Side-chain swaps in a nanobody against a bacterial DUF2703 protein

The starting design is a nanobody that sits against a bacterial DUF2703 domain-containing protein, using its three binding loops (CDR1, CDR2 and CDR3) and part of its framework.

Target: MRIELLYYPECPSHERALELLRDALALEGIDAPIEVIRIDTQQQAEQYRFVGSPTIRIDGREVQPQPHLPYRLTCRAFLHEDGRLSPLPSLATLRAALRNTHPEGGDEDGNRSIGI

Starting design: QVQLQESGGGLVQAGGSLRLSCAASERTYSNMFIGWYRQAPGKEREFVATIMHMMGPFYADSVKGRFTISRDNAKNTVYLQMNSLKPEDTAVYYCAAFVFYPHHDTEYWGQGTQVTVSS

A model of the two together, with the target as the first chain:
């Protein structure tokens, strides 16, 4: 399993995102390293398809993707299930994303309604 | 501290339009996100729209194509243009600001403005 945390140092939330991601891995029983990638330049933002800090990818799939947005050195927000804006995805969103990379779990209602 | 003041609510006929304003007491920063929320009687507060610095606007599905969020950075004001209004849009509309820090977040709410859409 490949886990990436991309961040822009001028944004405040990447250390909290790293801690949350570690918590999600522990809860799912996954022993995988987190690759932490610093984005400092617009050229890097374009190279890494970085829409804002933090960006989390699990096996190349972005958590709460925003594919229509430009690649930029900026902070982002996540929309939580209760409608609130947060600098972090919810723990539930991260755990669901981690479970989607596991071998098929039999009788799942496998609607992949992630991504807009 | 951020203070938010909503204006522009009122009574309007179905199919009509209203423009809400949210004036913020401080300049918008890259770590600050302003959005509109609404609460109808007997319901939980729900997300309507937000405009993010650099990321552009985002809307709840129920208002896409009818509502437009915009901002005027010189006035520290966020607008919600509401077109093709329906009775289901009747609610108290709140402006909220979410500010993110390394170790905590803060949120600020306006007092709300009533929007009533008659059939």
């Amino acid at each position: 399993m490949r886990i990436e945390l991309l961040y822009y140092p001028e944004c405040p939330s990447h250390e909290r995102a790293l801690e949350l991601l570690r918590d999600a891995l522990a809860l799912e029983g996954i022993d995988a390293p987190i690759e932490v990638i610093r984005i400092d330049t617009q050229q890097q933002a374009e190279q890494y398809r970085f829409v804002g800090s933090p960006t989390i990818r699990i096996d190349g799939r972005e958590v709460q993707p925003q594919p229509h947005l430009p690649y930029r050195l900026t902070c982002r927000a996540f929309l939580h299930e209760d409608g609130r804006l947060s600098p972090l995805p919810s723990l539930a969103t991260l755990r669901a994303a981690l479970r989607n990379t596991h071998p098929e779990g039999g009788d799942e209602d496998g609607n992949r309604s992630i991504g807009i | 501290q951020v203070q938010l003041q909503e204006s522009g609510g009122g009574l309007v006929q179905a199919g009509g339009s209203l423009r809400l304003s949210c004036a913020a007491s401080e300049r918008t920063y890259s770590n600050m996100f302003i959005g509109w929320y609404r609460q109808a009687p007997g319901k939980e507060r729900e997300f309507v729209a937000t405009i993010m610095h650099m990321m552009g606007p985002f809307y709840a599905d129920s208002v896409k194509g009818r509502f437009t969020i915009s901002r005027d950075n010189a006035k520290n004001t966020v607008y919600l243009q509401m077109n093709s209004l329906k009775p289901e849009d009747t609610a108290v509309y709140y402006c909220a600001a979410f500010v993110f820090y390394p170790h905590h977040d803060t949120e600020y709410w306006g007092q709300g403005t009533q929007v009533t859409v008659s059939s």

Residues are numbered sequentially along each chain, not by an antibody scheme. Binder F33, F98 and F100 lie against a surface formed by target C75 to A77 and L85 to P87, while binder Y37 hydrogen-bonds to the backbone of target G83. Binder D105 and E107 form salt bridges with target R16 and R84 respectively, and CDR2 reaches toward target L69 and R72. None of these binders was made or assayed; all structures and binding effects are predictions.

1. Problem: What does P102→F, in the binder's CDR3, do to the starting design? Solution: The modelled interaction is about unchanged. Phenylalanine rests against target P12, as proline does, and its backbone adds a hydrogen bond to target R16. Neither the larger ring nor that bond brings a net gain, so the starting design remains the running best.

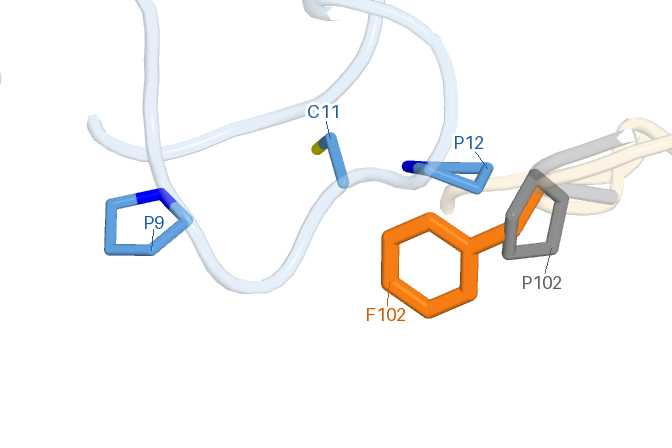
P102→F beside target P9, C11 and P12, with the old side chain in gray, the new one in orange and target residues in blue. In every panel, a dashed line is a polar contact in that particular model; the text counts only contacts that most of the models share.

2. Problem: How does the CDR3 pair F98→V/D105→Q fare? Solution: It is predicted to be severely damaging and is dropped. In the running best, F98 contacts target L85, and D105 pairs with target R16 and touches P87. The variant cannot be placed reliably. Losing the ring, the negative charge or both could be responsible.

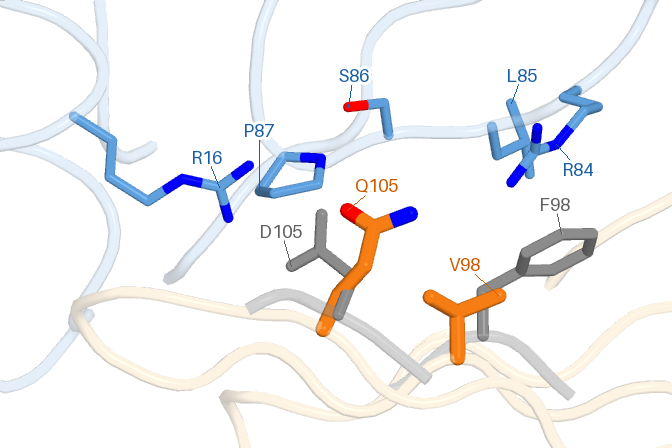
F98→V/D105→Q with target R16 and R84 to P87.

3. Problem: What follows from M55→D in CDR2? Solution: The modelled interaction gets stronger, and this variant becomes the running best. Methionine lies against target L69 and R76, whereas aspartate forms a salt bridge with target R72. Pairing charges on this arginine-bearing surface seems to outweigh the loss of the methionine contacts and of binder M54's contact with target T74.

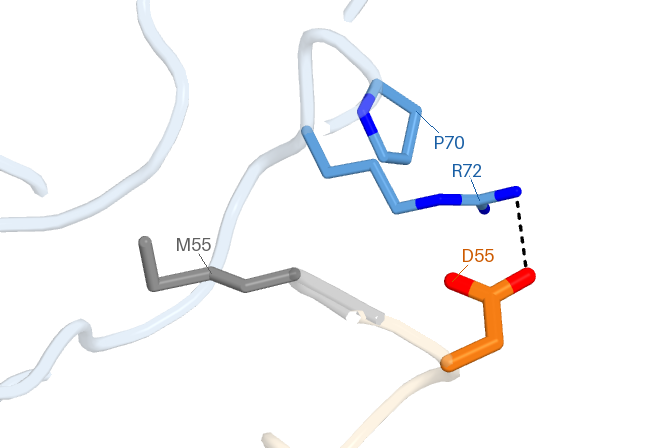
M55→D near target P70 and R72, with the old binder laid onto the new pose.

4. Problem: With D55 in place, what is the effect of F33→Y in CDR1? Solution: Predicted binding becomes much weaker, and F33 stays. Tyrosine keeps the contacts with target R76 and A77 and hydrogen-bonds to the backbone of C75 and R76, but no longer packs against C75. Burying a hydroxyl may cost more than those bonds repay, though the contacts alone do not explain so large a loss.

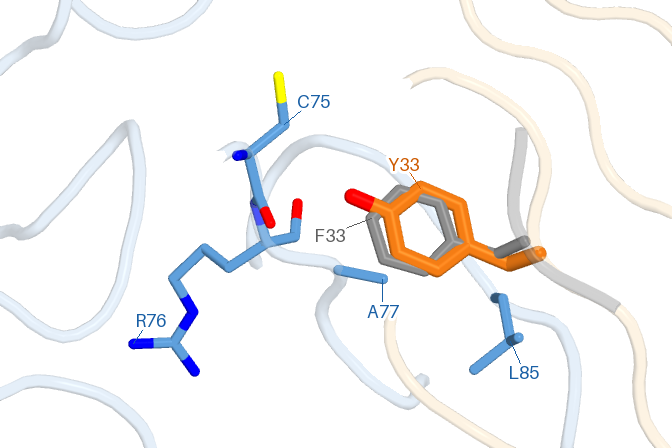
F33→Y among target C75, R76, A77 and L85.

5. Problem: What happens with F33→I/H103→W, in CDR1 and CDR3? Solution: The pair is predicted to be highly damaging and is not kept. Beforehand, binder F33 covers target C75 to A77 and binder H103 only grazes target R16; afterwards, no dependable binding arrangement emerges. The lost phenyl ring is a natural suspect, but the bulky tryptophan may also contribute.

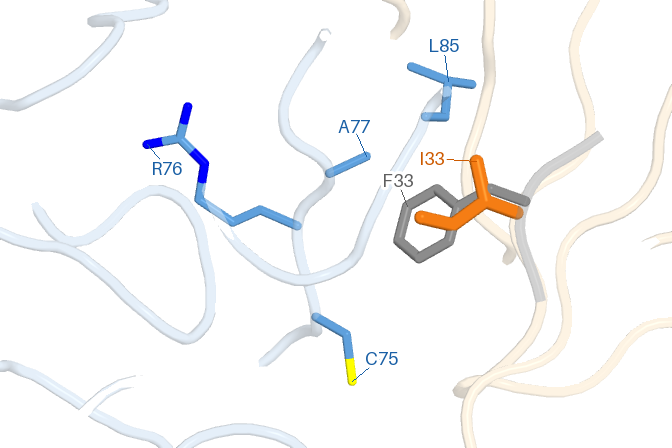
F33→I with target C75, R76, A77 and L85.

6. Problem: How does the binder respond to F33→L/F100→N, again in CDR1 and CDR3? Solution: The modelled interaction gets far weaker, so both phenylalanines stay. Together their rings span target C75 to A77 and L85 to P87. Leucine lacks their flat shape and asparagine is small and polar, which may be why the variant's position on the target is uncertain. The two effects cannot be separated here.

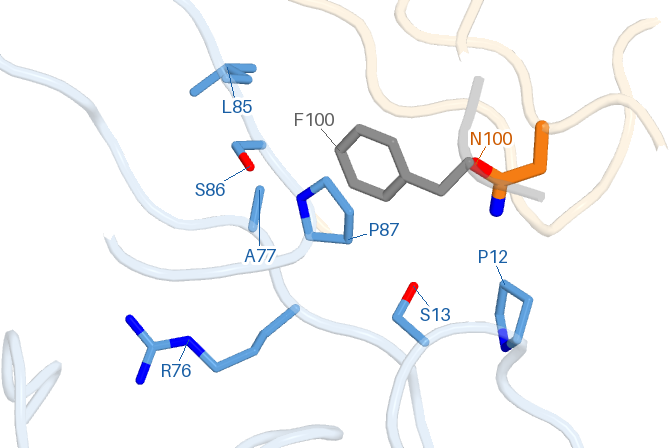
F100→N near target P12, A77 and L85 to P87, with the variant laid onto the earlier design's pose.

7. Problem: What does F100→I do by itself? Solution: This swap is predicted to be very damaging and is discarded. Phenylalanine touches target A77, L85, S86 and P87, while the isoleucine variant yields no trustworthy pose. Since isoleucine is also hydrophobic, the site probably depends on the reach and flat face of the ring.

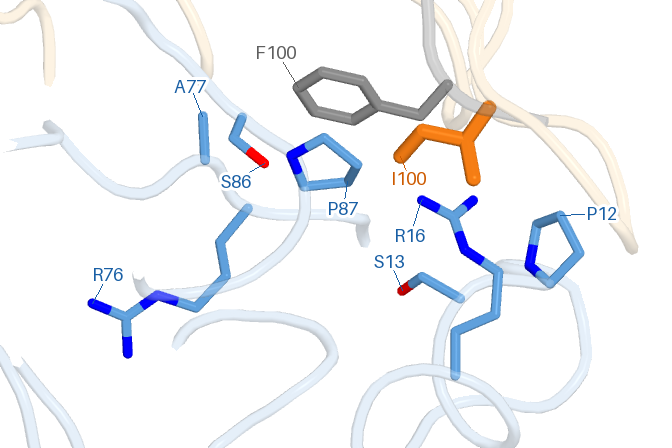
F100→I with target residues including A77, S86 and P87.

8. Problem: What comes of P102→D in CDR3? Solution: It is predicted to be tolerated, with no clear gain, and the running best keeps proline. Proline sits against target P12, whereas aspartate only skims P12, S13 and R16 and forms no salt bridge. With both an aromatic and an acidic replacement making little difference, this position appears permissive.

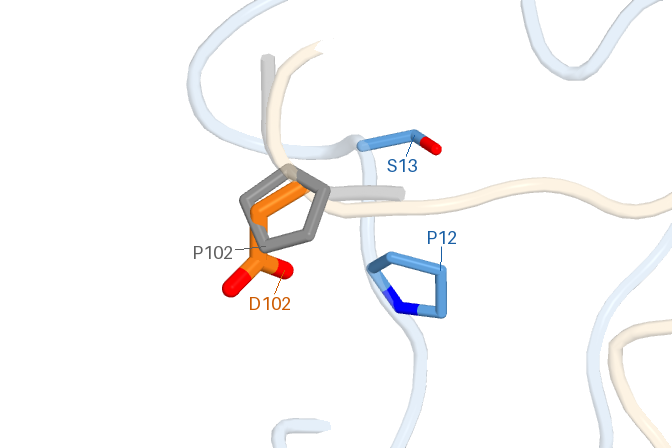
P102→D beside target P12 and S13.

9. Problem: How does M52→Y in CDR2 compare with the running best? Solution: Predicted binding stays about level, and the swap is not carried forward. Methionine here only brushes target A77. Tyrosine hydrogen-bonds to that residue's backbone and contacts target L69, and binder P57 gains a backbone hydrogen bond to target H68. The contacts do not reveal why these additions bring no benefit.

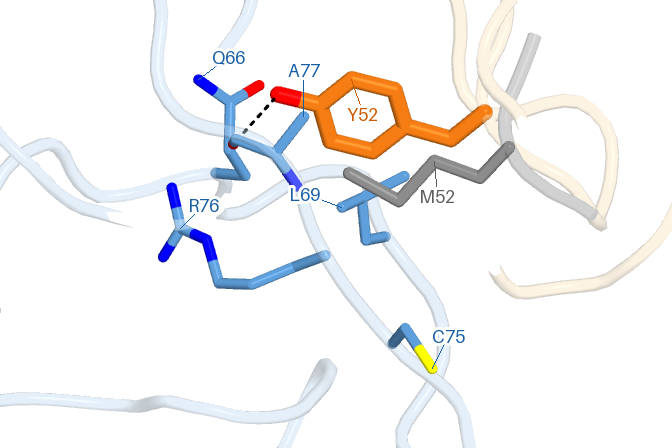
M52→Y among target Q66, L69 and C75 to A77.

10. Problem: What is the result of G56→Q/Y101→G, in CDR2 and CDR3? Solution: The pair is predicted to be advantageous and joins D55 in the running best. Q56 lies against target L69, which glycine scarcely reaches. G101 preserves the backbone hydrogen bond to target R16, which needs no tyrosine ring. Binder H53 also gains contacts with target P70 and R72, while binder F33 loses target C75. A closer CDR2 fit may explain the gain, but neither swap can be credited alone.

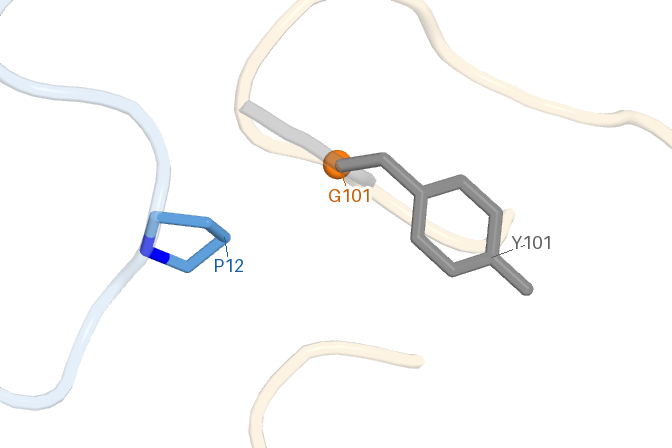
Y101→G beside target P12.

11. Problem: On this new background, what does T50→V in CDR2 do? Solution: The modelled interaction gets weaker, and threonine stays. Both side chains contact target L85, but with valine, binder H53 loses its contacts with target P70 and R72. Valine has a methyl where threonine has a hydroxyl, so that hydroxyl may help position the loop.

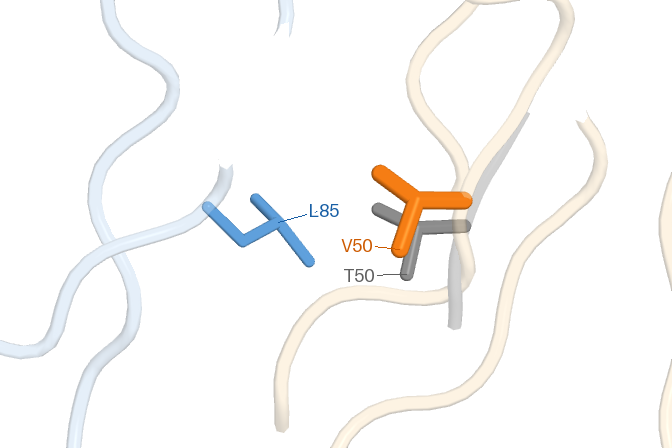
T50→V next to target L85.

12. Problem: How does F33→I/F100→I, in CDR1 and CDR3, turn out? Solution: Predicted binding falls sharply, and the variant is set aside. Binder position 33 trades target R76 and A77 for P87. Position 100 keeps P87 but leaves target A77, L85 and S86 for P12, S13 and C75. Binder Y37 and H53 lose their hydrogen bonds to the backbones of target G83 and V51 respectively. The new contacts, including binder F47 and F58 against target L85, suggest a binder that has slipped into a poorer fit.

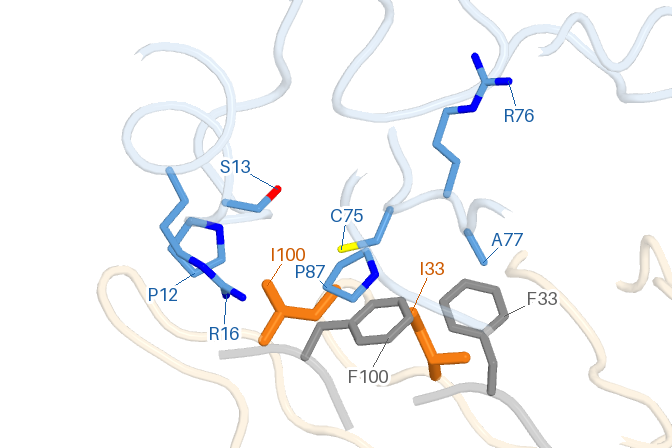
F33→I/F100→I with target P12, S13, R16, C75 to A77 and P87.

13. Problem: What about the adjacent CDR3 swaps F100→M/G101→A? Solution: They are predicted to be strongly damaging, and neither is kept. Methionine retains target P87 but exchanges A77, L85 and S86 for P12 and C75. Alanine lacks glycine's backbone hydrogen bond to target R16, and the bonds from binder Y37 and H53 vanish again. Either the missing ring or the narrower range of backbone angles open to alanine could displace the loop.

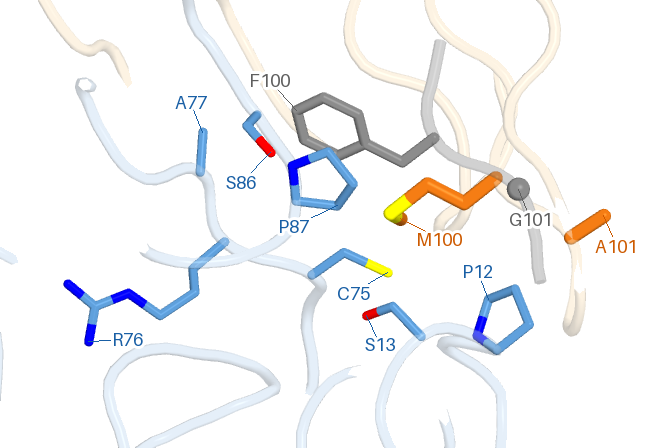
F100→M/G101→A near target residues including P12, C75, A77 and P87.

14. Problem: What does F33→I do as a single swap? Solution: The modelled interaction gets much weaker, leaving the running best as it is. Isoleucine still touches target A77 but loses R76. Binder Y37 no longer packs against target G83, and binder H53 loses target L69 and its bond to V51. As tyrosine also does poorly here, the site seems to favor a flat ring with a nonpolar tip.

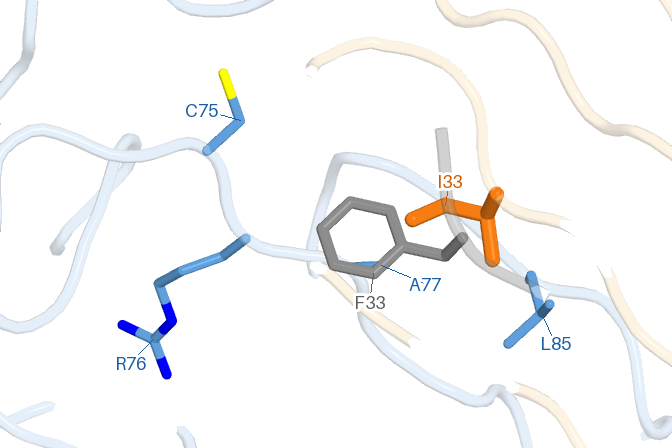
F33→I beside target C75 to A77 and L85.

15. Problem: What is the consequence of H104→G in CDR3? Solution: The swap is predicted to be tolerated, but offers no clear advantage and is not adopted. Histidine and glycine each make only glancing contact with target R16, so the side chain probably contributes little to the interface.

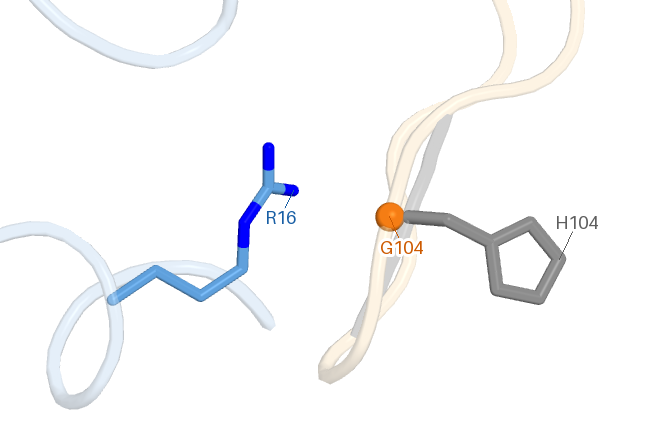
H104→G near target R16.

16. Problem: How does F98→I in CDR3 perform? Solution: Predicted binding is far weaker, so F98 remains. In the running best its ring lies against target R84 and L85, whereas isoleucine hardly reaches L85. Binder F33 also loses target R76, and binder Y37 loses both its packing and its hydrogen bond at target G83. The ring apparently helps seat neighboring parts of the binder.

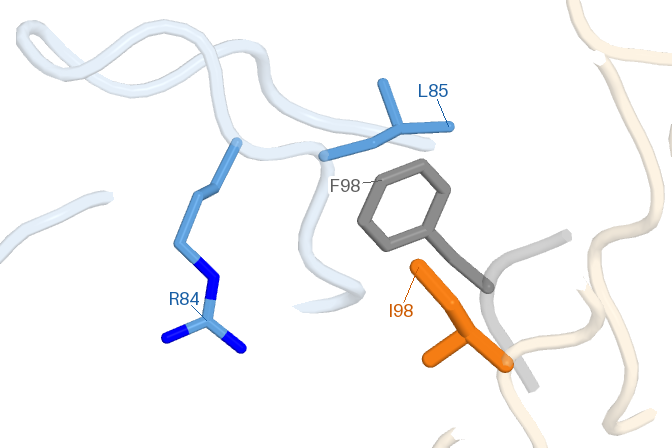
F98→I with target R84 and L85.

17. Problem: What does F100→Y/G101→I in CDR3 bring? Solution: The modelled interaction weakens greatly, and the pair is rejected. Binder F100 contacts target A77 and L85 to P87, and binder G101 bonds to target R16, but the variant's placement is too uncertain to assign contacts. The added hydroxyl, the branched side chain in place of glycine, or both may be hard to accommodate.

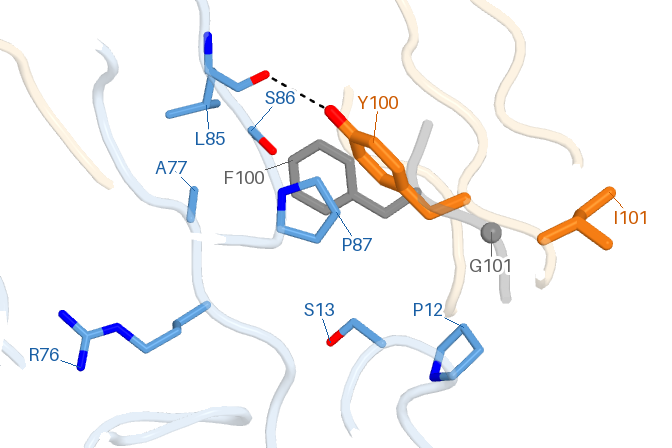
F100→Y/G101→I among target P12, S13, R76, A77 and L85 to P87.

18. Problem: Where does T50→V/F98→Q, in CDR2 and CDR3, leave the design? Solution: The combination is predicted to be heavily damaging and is not retained. Valine keeps threonine's contact with target L85, but glutamine loses target R84 and only grazes L85. Binder F47 and F58 gain contact with L85, while binder F33 loses target R76 and binder Y37 loses target G83. The resemblance to F98→I points to the missing ring, although T50→V is also unfavorable alone.

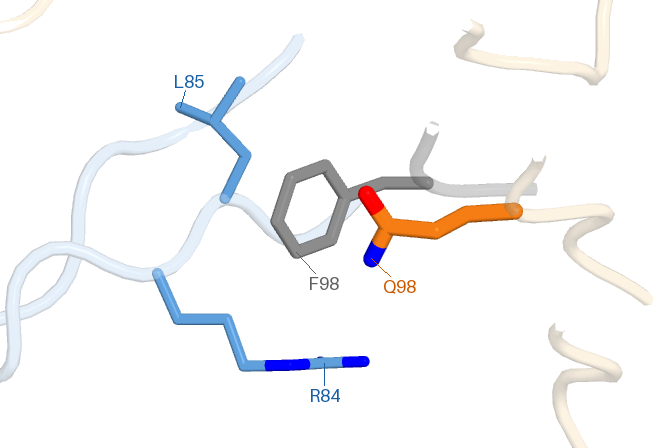
F98→Q beside target R84 and L85.

The best design overall is variant 10, which carries M55→D/G56→Q/Y101→G. Its modelled interaction is far stronger than that of the starting design, and its interface is predicted with confidence.

Final design: QVQLQESGGGLVQAGGSLRLSCAASERTYSNMFIGWYRQAPGKEREFVATIMHMDQPFYADSVKGRFTISRDNAKNTVYLQMNSLKPEDTAVYYCAAFVFGPHHDTEYWGQGTQVTVSS

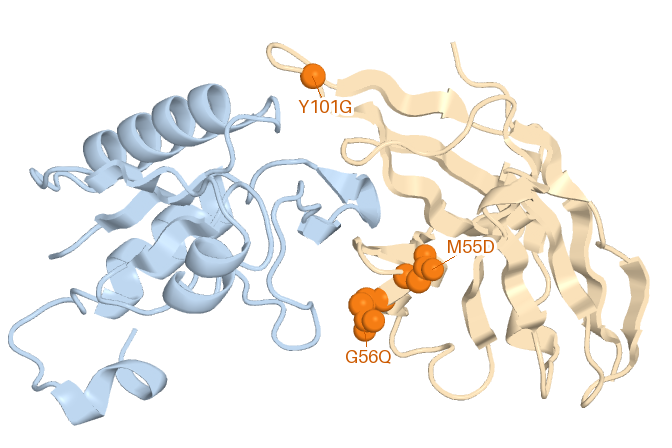
The whole final complex, with the target in pale blue, the binder in pale orange and the side chains that differ from the start as orange spheres.

Against this target, the predictions favor phenylalanine at binder positions 33, 98 and 100, covering target R76, A77 and R84 to P87. Around those rings, the best design keeps Y37 bonded to the backbone of target G83, F47 and F58 against target L79, and the acidic D105 and E107 paired with target R16 and R84. No variant isolates the worth of these supporting residues.

In CDR2, the predictions favor threonine over valine at 50 and aspartate over methionine at 55, with H53 settled against target V51, L69, P70, R72 and T74. The salt bridge from D55 to target R72 appears when that swap is made but is not among the final contacts, so its lasting role is uncertain. Glutamine at 56, against target L69, and glycine at 101 are favored as a pair. Positions 52, 102 and 104 accept the swaps tried without clear benefit.

The main thing to avoid is replacing the central phenyl rings. Isoleucine at any one of them, or even an added hydroxyl at 33, is predicted to weaken binding greatly, so neither a hydrophobic side chain nor an extra hydrogen bond appears to make up for the fit of phenylalanine.